The target was CbiX from Myxococcia, a cobalamin biosynthesis protein, and the sequence used may be just one domain of it. The site ran across a short, tyrosine-bearing strand, the neighbouring helices with their exposed glutamates, and a loop with a pair of prolines.

Target sequence: MDNTALIVVDHGSRREASNAMLECLTGLVAKLSETRYHYVTYAHMELAPPTIDEAVQLCVEQGATKIVLALFFLGPGRHAREDIPRMAKEASEKYGVEVLVTAPLGTDERIARLLLQRAEEVLGGDGGDFIVC

Starting nanobody (VHH), numbered sequentially along the chain: QVQLVESGGGSAQPGGSLRLSCAVSGSILRTLTMGWFRQAPGKQRELVARIQSPGDVINYADSVKGRFTISRDNGWNTVYLQSNSLKPEDSAVYYCNVYARLAGTGRPRLYWGQGTQVTVSS

Structure prediction before any mutation:
């Protein structure tokens, strides 16, 4: 049986507010995924816990047999192209579990629509809260 | 510093009910996940139910869907498992499981309870 876990991954930050945003986003991802994933959690590539290694270990302890790192990165920079795939391979070998890595968010109509929505909010005087939870 | 105390286990007749509780105490900044796993003799530990913060996202094992209900208090200090329509195959040691950020460091850690026995007569 494949119990697939999803780990939402960002760069990580020394700013707790930035790291808290990923935690909140992961809650929305878990809600939208309903029962599709065995477990949904998050990791930071660096600068804050949990790390990718720690999150993979957690997912295995939660019963996962396959893991997807869902990249909360906008574009195909060095981290998305090289660093995170390397970390996924290392964790896969260490914990004996398949670890797959998504493409970054990139250019997607849904992101373009969100940009337009944010612009409309500012023009309408409704901007200012940058963290949604 | 973090302690998990399960209660509510015991014996039941087939078709009966038990309510399990797990109280979490200690220096916790914020709880991320609470859940129940079970292990019968000679078997692997398996998920029974999980609830995640934020959003109260709930997962159940197929074997318990419609019969068991996970819930929690408002403060994420206690997780419950209402176990209805019990069957002999539900007999196991039930463990609560908590993933939470520690006060001070903010580092998330996974904790397991010591377990509570549930026995459903055959």
């Amino acid at each position: 049986m494949d119990n697939t876990a999803l780990i939402v991954v960002d760069h990580g930050s020394r700013r707790e507010a930035s790291n808290a945003m990923l935690e909140c986003l992961t809650g929305l991802v878990a809600k939208l995924s309903e029962t599709r994933y065995h477990y949904v959690t998050y990791a930071h590539m660096e600068l804050a816990p949990p790390t990718i290694d720690e999150a993979v270990q957690l997912c295995v302890e939660q019963g996962a047999t396959k893991i997807v790192l869902a990249l909360f990165f906008l574009g195909p920079g060095r981290h998305a192209r090289e660093d995170i795939p390397r970390m996924a391979k290392e964790a896969s070998e260490k914990y004996g579990v398949e670890v797959l890595v998504t493409a970054p968010l990139g250019t997607d109509e849904r992101i373009a629509r969100l940009l337009l929505q944010r612009a409309e909010e500012v023009l309408g005087g409704d901007g200012g809260d940058f963290i949604v939870c | 510093q973090v302690q998990l105390v399960e209660s509510g286990g015991g014996s039941a007749q087939p078709g009966g009910s038990l309510r399990l509780s797990c109280a979490v105490s200690g220096s916790i900044l914020r709880t991320l996940t609470m859940g129940w796993f079970r292990q019968a003799p000679g078997k692997q530990r398996e998920l029974v139910a999980r609830i995640q913060s934020p959003g109260d996202v709930i997962n159940y094992a197929d074997s318990v869907k419609g019969r068991f209900t996970i819930s929690r208090d408002n403060g994420w200090n206690t997780v419950y498992l209402q176990s209805n329509s019990l069957k002999p195959e539900d007999s196991a040691v039930y463990y609560c499981n908590v993933y939470a950020r520690l006060a001070g460091t903010g580092r998330p850690r996974l904790y397991w309870g010591q377990g509570t026995q549930v026995t459903v007569s055959s």

All the structures and binding changes here were predicted by a computational model, and none was measured.

## Design 1: T33Q and P108F

Given T33Q and P108F, the variant was expected to bind far more weakly than the starting nanobody. Thr33 in CDR1 had hydrogen-bonded to target Tyr39, while Pro108 in CDR3 had rested against target Pro49 and Pro50. Both replacements were bulkier, but the model could not place the variant reliably, so neither could be singled out.

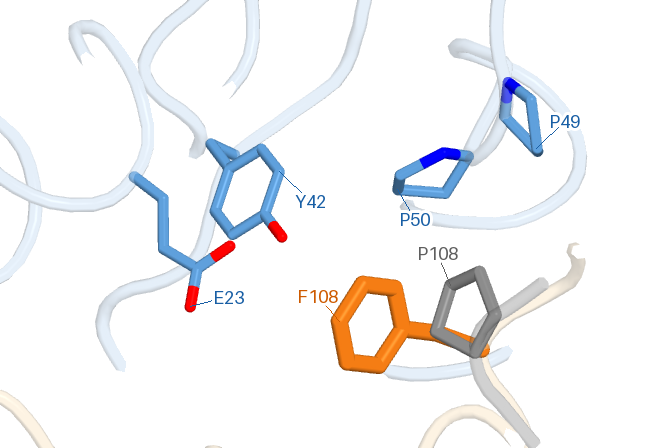
P108F overlaid on the earlier pose, with the old side chain gray, the new one orange, and target Glu23, Tyr42, Pro49 and Pro50 blue. In every panel, a dashed line is a polar contact in that particular model; the discussion ignores those that don't recur across predictions.

## Design 2: P54N and P108F

Predicted affinity after P54N and P108F stood far below that of the start. Pro54 in CDR2 had lain against Gly27 on a target helix. Proline restricts the backbone, so these substitutions might have loosened both loops, though there was no dependable pose to check that against.

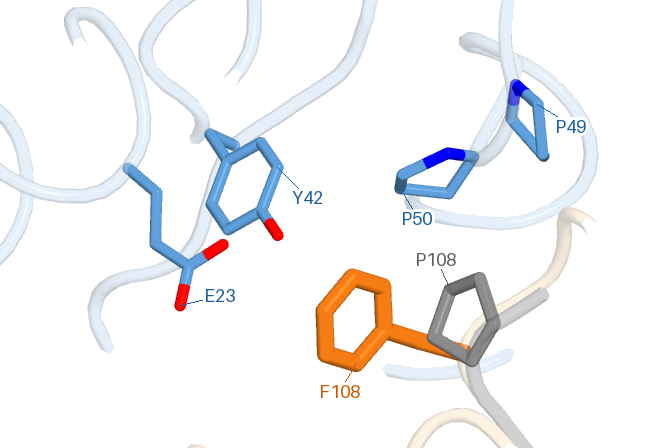
P108F overlaid on the earlier pose, near target Tyr42, Pro49 and Pro50.

## Design 3: L32M, N97Y, Y99R and L110P

For L32M, N97Y, Y99R and L110P, the model returned severely impaired binding. Binder Leu32 had touched target Glu23. In CDR3, Asn97 had hydrogen-bonded to target Gln62, Tyr99 and Leu110 had covered target Leu58, and Leu110 had also met target Glu61. A charge and a proline plausibly suited that leucine patch poorly, but the variant's placement was too uncertain to tell.

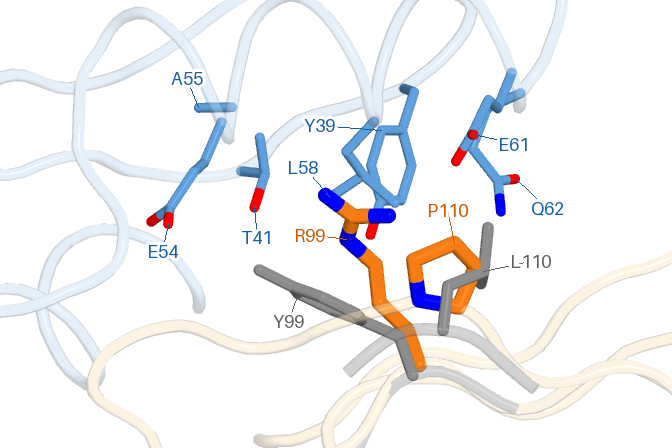
Y99R and L110P overlaid on the earlier pose, near target Leu58, Glu61 and Gln62.

## Design 4: P54Y and L110Y

I'd call P54Y with L110Y a heavy loser in predicted binding. Large rings replaced the side chains that had sat against target Gly27 and against target Leu58 and Glu61. Crowding was possible, although no trustworthy complex emerged to show it.

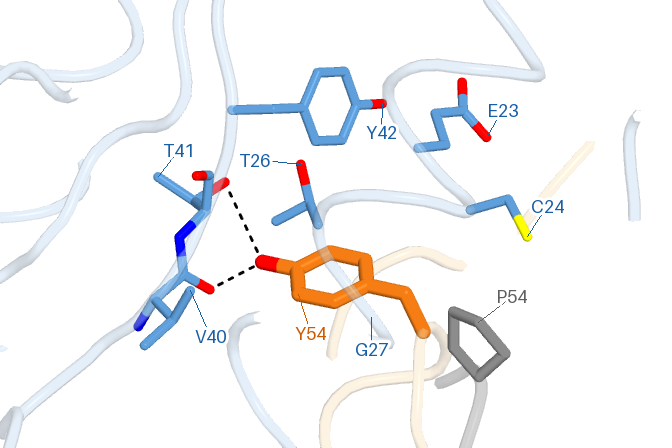
P54Y with target Glu23, Thr26, Gly27 and Tyr42.

## Design 5: T33I and V57F

With T33I and V57F, the nanobody was expected to fall far short of the start, still the best design so far. Isoleucine lacked the hydroxyl that Thr33 could offer target Tyr39, and phenylalanine needed more room than CDR2's Val57 had occupied beside target Ala30 and Lys31. Without a settled pose, either remained a suspect.

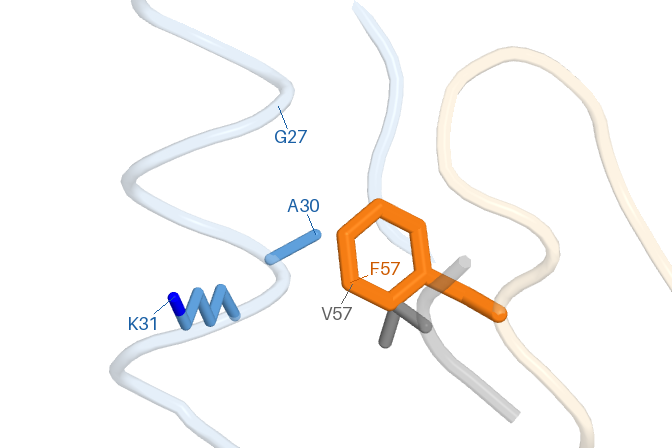
V57F with target Gly27, Ala30 and Lys31.

## Design 6: S53V and G55F

Computed affinity after S53V and G55F rose above that of the start. Neither CDR2 position had made steady contact before. Now Phe55 lay against target Gly27, Leu28 and Lys31, Val53 grazed Gly27, and binder Pro54 eased away from it. A helical glycine leaves room for a ring to approach, so Phe55 looked the likelier contributor, though it was never tested alone. Both substitutions were carried forward.

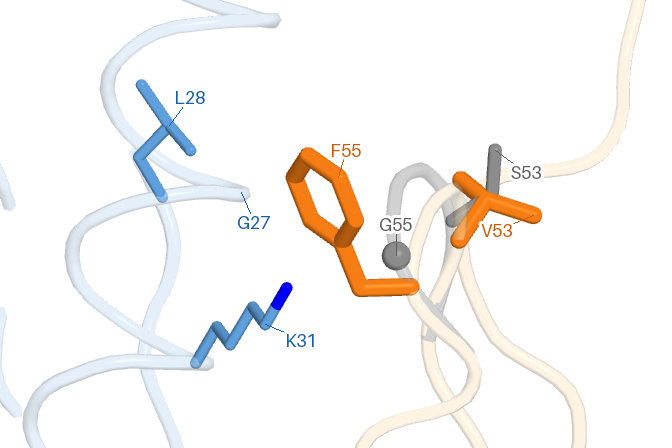
G55F and S53V with target Gly27, Leu28 and Lys31.

## Design 7: P108F

The model's verdict on P108F alone was weaker binding than the new best design. Phe108 met target Pro49 and Pro50 as the proline had, but contacts shifted elsewhere. Binder Leu32 moved from target Glu23 to Tyr42, binder Arg101 lost its salt bridge to Glu23, and binder Gln52 came off target Tyr39. New contacts from Phe55 to target Cys24 and Cys133 apparently did not compensate.

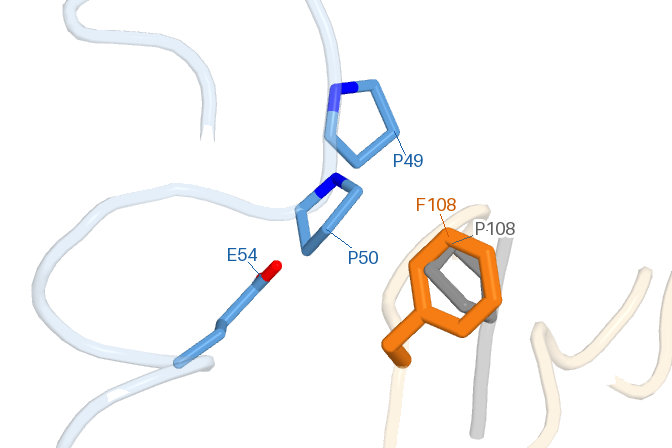
P108F with target Pro49, Pro50 and Glu54.

## Design 8: P108D

I'd count P108D as a loss for predicted binding. Asp108 gained a hydrogen bond to target Tyr42 but left the target's proline pair, and binder Leu32 lost touch with target Glu23. A small, charged side chain was probably a poor exchange for nonpolar contact with those rings.

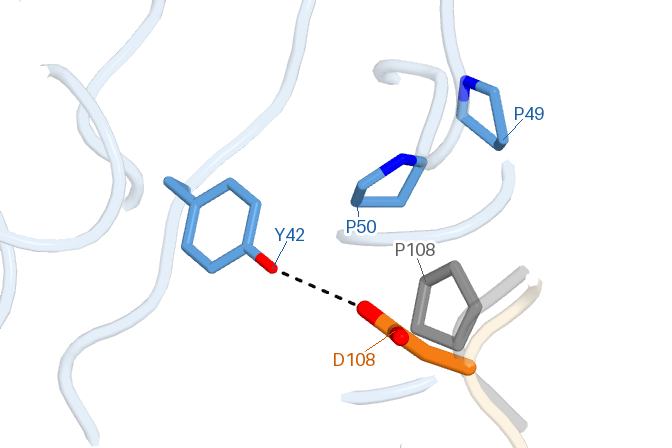
P108D with target Tyr42, Pro49 and Pro50.

## Design 9: Q52L and R101K

Given Q52L and R101K, the variant was expected to trail the best design so far. Leu52 in CDR2 touched target Tyr39 and Val40 but could not reproduce glutamine's hydrogen bond to the Val40 backbone. Lys101 in CDR3 kept the salt bridge to target Glu23 and, along with binder Arg30, reached target Glu16, but it lost arginine's bond to target Tyr42. The missing hydrogen bonds may have outweighed the added charge pairs.

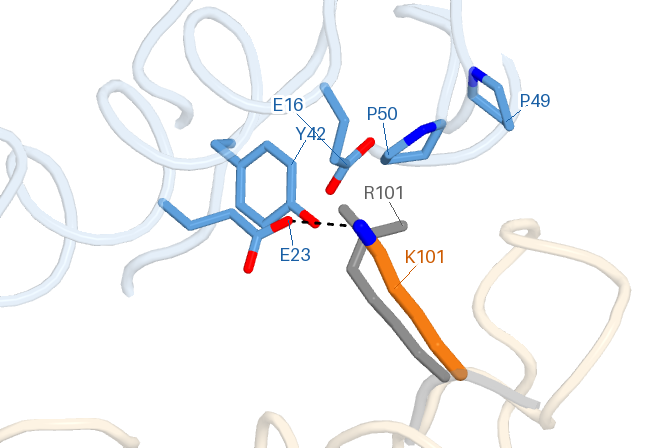
R101K with target Glu16, Glu23 and Tyr42.

## Design 10: L32Q and Y99W

Modelled affinity after L32Q and Y99W dropped far below that of the best design so far. Locally things looked reasonable: Gln32 hydrogen-bonded to target Glu23 and Tyr42, and Trp99 stayed on target Leu58. However, binder Phe37, Leu47 and Pro108 came away from target Gln62, His38 and Pro49, respectively. The larger ring or the new polar contacts may have unseated the nanobody.

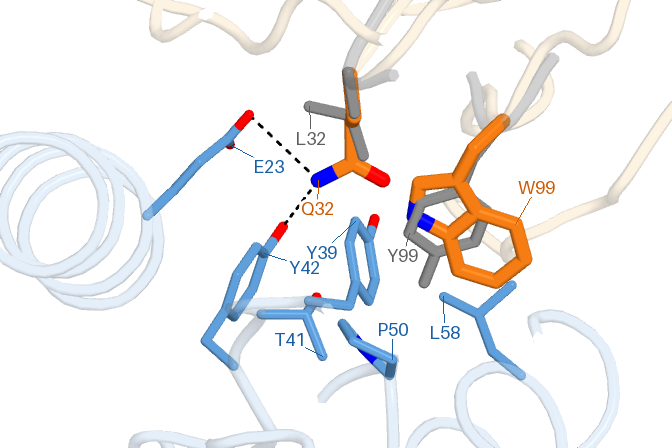
Y99W and L32Q with target Glu23, Tyr42 and Leu58.

## Design 11: Y99M

For Y99M, the model predicted impaired binding. Met99 retained target Leu58 and reached target Tyr39, and other binder residues gained contacts along the Leu58 helix. Meanwhile Tyr39 lost its hydrogen bond from binder Thr33 and its packing with binder Gln52. This suggested that the binder's tyrosine helped organize the surrounding interface.

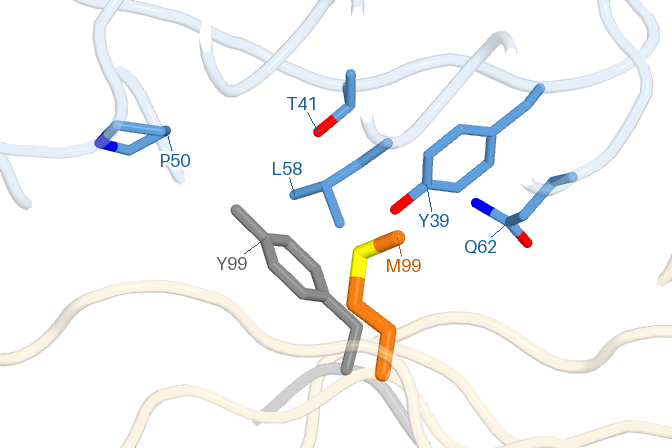
Y99M with target Tyr39, Leu58 and Gln62.

## Design 12: R30Y

I'd call R30Y a major loser in the binding predictions. Arg30 in CDR1 had formed a salt bridge with target Glu23, which neutral tyrosine could not replace. No credible pose was found, but this single substitution pointed to a need for positive charge there.

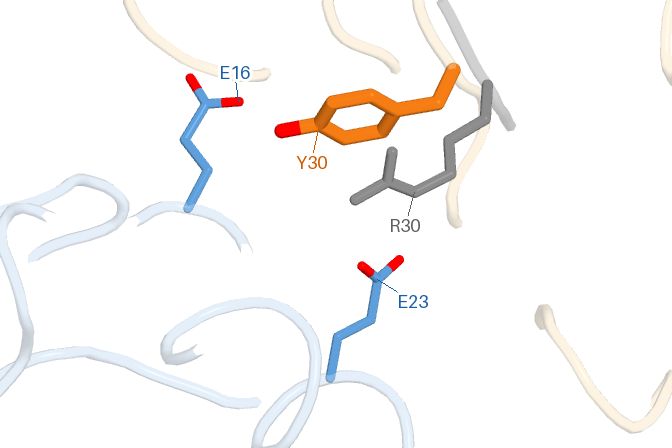
R30Y with target Glu16 and Glu23.

## Design 13: L32D, Q52K, V57I and P108R

With L32D, Q52K, V57I and P108R, binding was expected to fall far short of the best design so far. The set put an acid where Leu32 had touched target Glu23, replaced the glutamine bonded to target Val40, added bulk near target Ala30 and Lys31, and brought a charge to the target's prolines. The model gave no reliable arrangement from which to apportion blame.

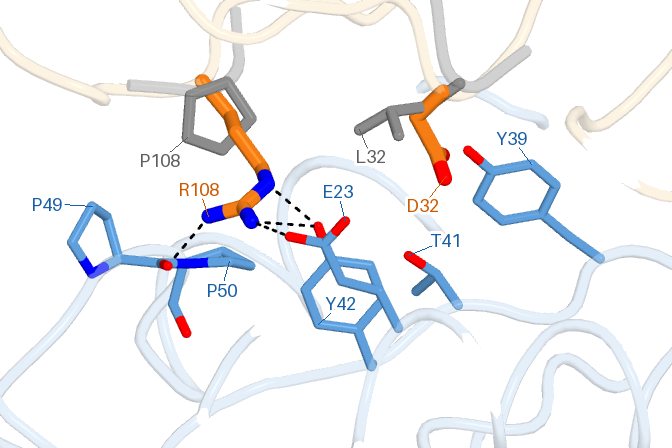
P108R and L32D with target Glu23, Tyr42, Pro49 and Pro50.

## Design 14: P54N

Predicted affinity after P54N stood above that of the best design so far. Pro54 had only brushed target Gly27, whereas Asn54 hydrogen-bonded to target Glu23, which binder Leu32 no longer touched. Binder Phe55 shifted from target Leu28 and Lys31 onto Glu23, Thr26 and Tyr42. Asparagine supplied a donor that proline lacked and perhaps freed the loop to reseat the ring. Unlike in design 2, it had Val53 and Phe55 beside it and came without P108F. It was carried forward.

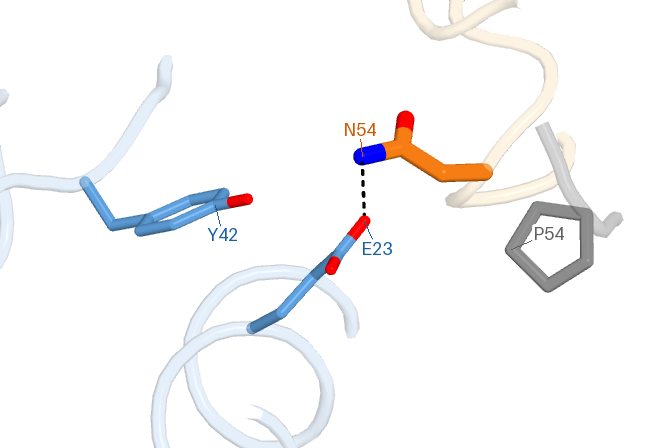
P54N with target Glu23 and Tyr42, the old binder overlaid on the new pose.

## Design 15: T33A

The model's output for T33A was poorer binding than design 14. Alanine lost the hydrogen bond to target Tyr39 and made no lasting contact. Binder Arg101 also let go of target Tyr42, and binder Pro108 left the target's prolines, so the polar contact at position 33 may have helped position CDR3.

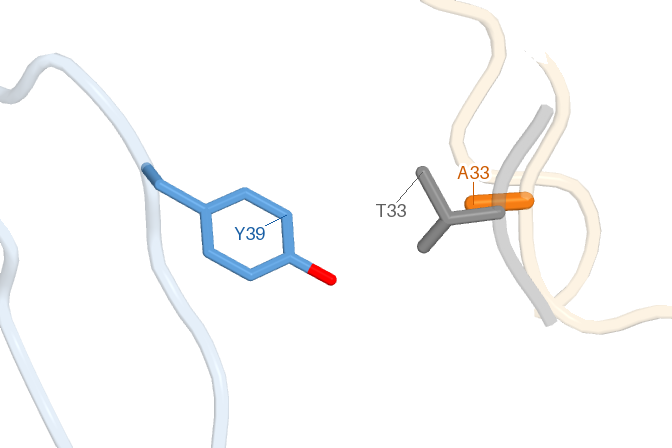
T33A with target Tyr39.

## Design 16: Q52F and R101Y

I'd rate Q52F with R101Y a large loss in computed binding. Gln52 had touched target Tyr39 and bonded to the Val40 backbone, while Arg101 had bonded to target Tyr42. Rigid rings probably could not mimic those flexible polar side chains, although the resulting pose was too uncertain to confirm it.

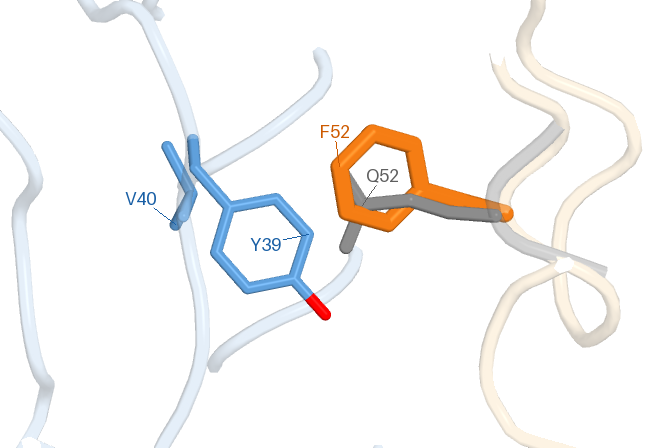
Q52F overlaid on the earlier pose, beside target Tyr39 and Val40.

## Design 17: T31I, T33Q, A100V and P108F

Given T31I, T33Q, A100V and P108F, the variant was expected to surpass the best design so far in binding, and all four were kept. Gln33 preserved the hydrogen bond to target Tyr39, lay against that residue and also bonded to target Gln62. Phe108 covered the target's prolines, while Ile31 in CDR1 and Val100 in CDR3, like their predecessors, made no steady contact. Binder Arg101 traded target Tyr42 for a salt bridge with Glu16, binder Arg107 left target Pro49, and binder Arg50 lost a bond to the Gln62 backbone.

Glutamine's longer reach was a plausible benefit, but no substitution could take the credit alone. T33Q with P108F had fared very badly in design 1, so the remodelled CDR2 or the residues at 31 and 100 presumably mattered. The contacts did not reveal how.

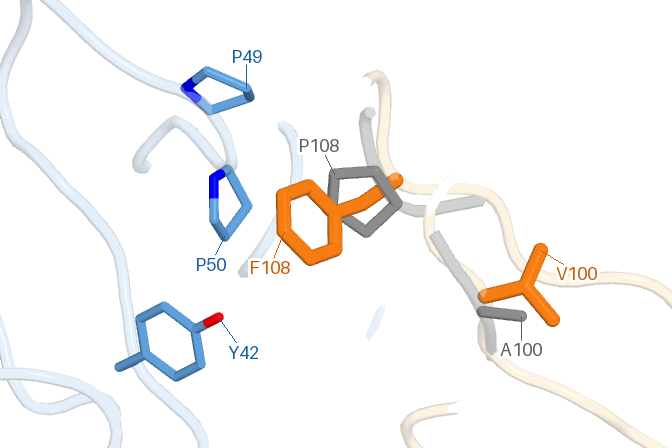
P108F and A100V with target Tyr42, Pro49 and Pro50.

## Design 18: R50P

Computed affinity after R50P sank far below that of design 17. Arg50, at the base of CDR2, had hydrogen-bonded to the target's His38 backbone and to Gln62 while lying against Tyr39. Proline did none of this, and binder Phe55 also lost target Tyr42. Proline lacked arginine's reach and donors, and it may have distorted the binder's backbone too.

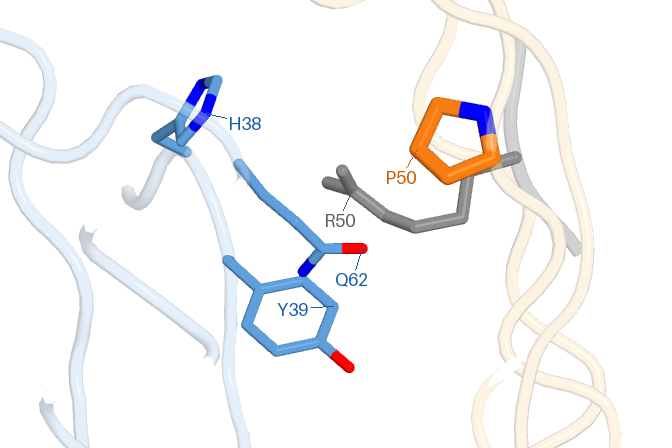
R50P with target His38, Tyr39 and Gln62.

## What the predictions favored

Design 17 was the best overall, with a confidently modelled interface and far better predicted binding than the start. It carried T31I, T33Q, S53V, P54N, G55F, A100V and P108F.

Final sequence: QVQLVESGGGSAQPGGSLRLSCAVSGSILRILQMGWFRQAPGKQRELVARIQVNFDVINYADSVKGRFTISRDNGWNTVYLQSNSLKPEDSAVYYCNVYVRLAGTGRFRLYWGQGTQVTVSS

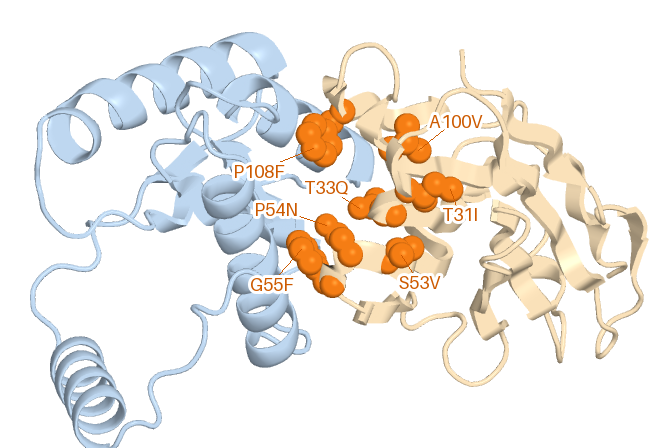
The whole final complex, with the target pale blue, the binder pale orange and side chains that differ from the start as orange spheres.

Around target His38, Tyr39, Val40 and Gln62, the predictions favored long, hydrogen-bonding side chains, supplied by binder Gln33, Arg50 and Gln52. They favored positive charge opposite the acids, with binder Arg30, Arg101 and Arg107 facing target Glu23, Glu16 and Glu54. On the target's Gly27 helix, the preferred pairing was a small donor at binder position 54 and an aromatic ring at 55. Binder Tyr99 and Leu110 suited target Leu58, and the target's prolines were best met by a nonpolar ring at 108, with phenylalanine favored only alongside the other substitutions of design 17.

The predictions argued against removing binder Arg30 or Arg50, placing nonpolar residues at 33 or 52, putting charge at 108, or replacing Tyr99, though some of that evidence came from combined substitutions. New contacts often failed to pay for established ones lost elsewhere, so each substitution had to be judged across the whole interface and in its own sequence background.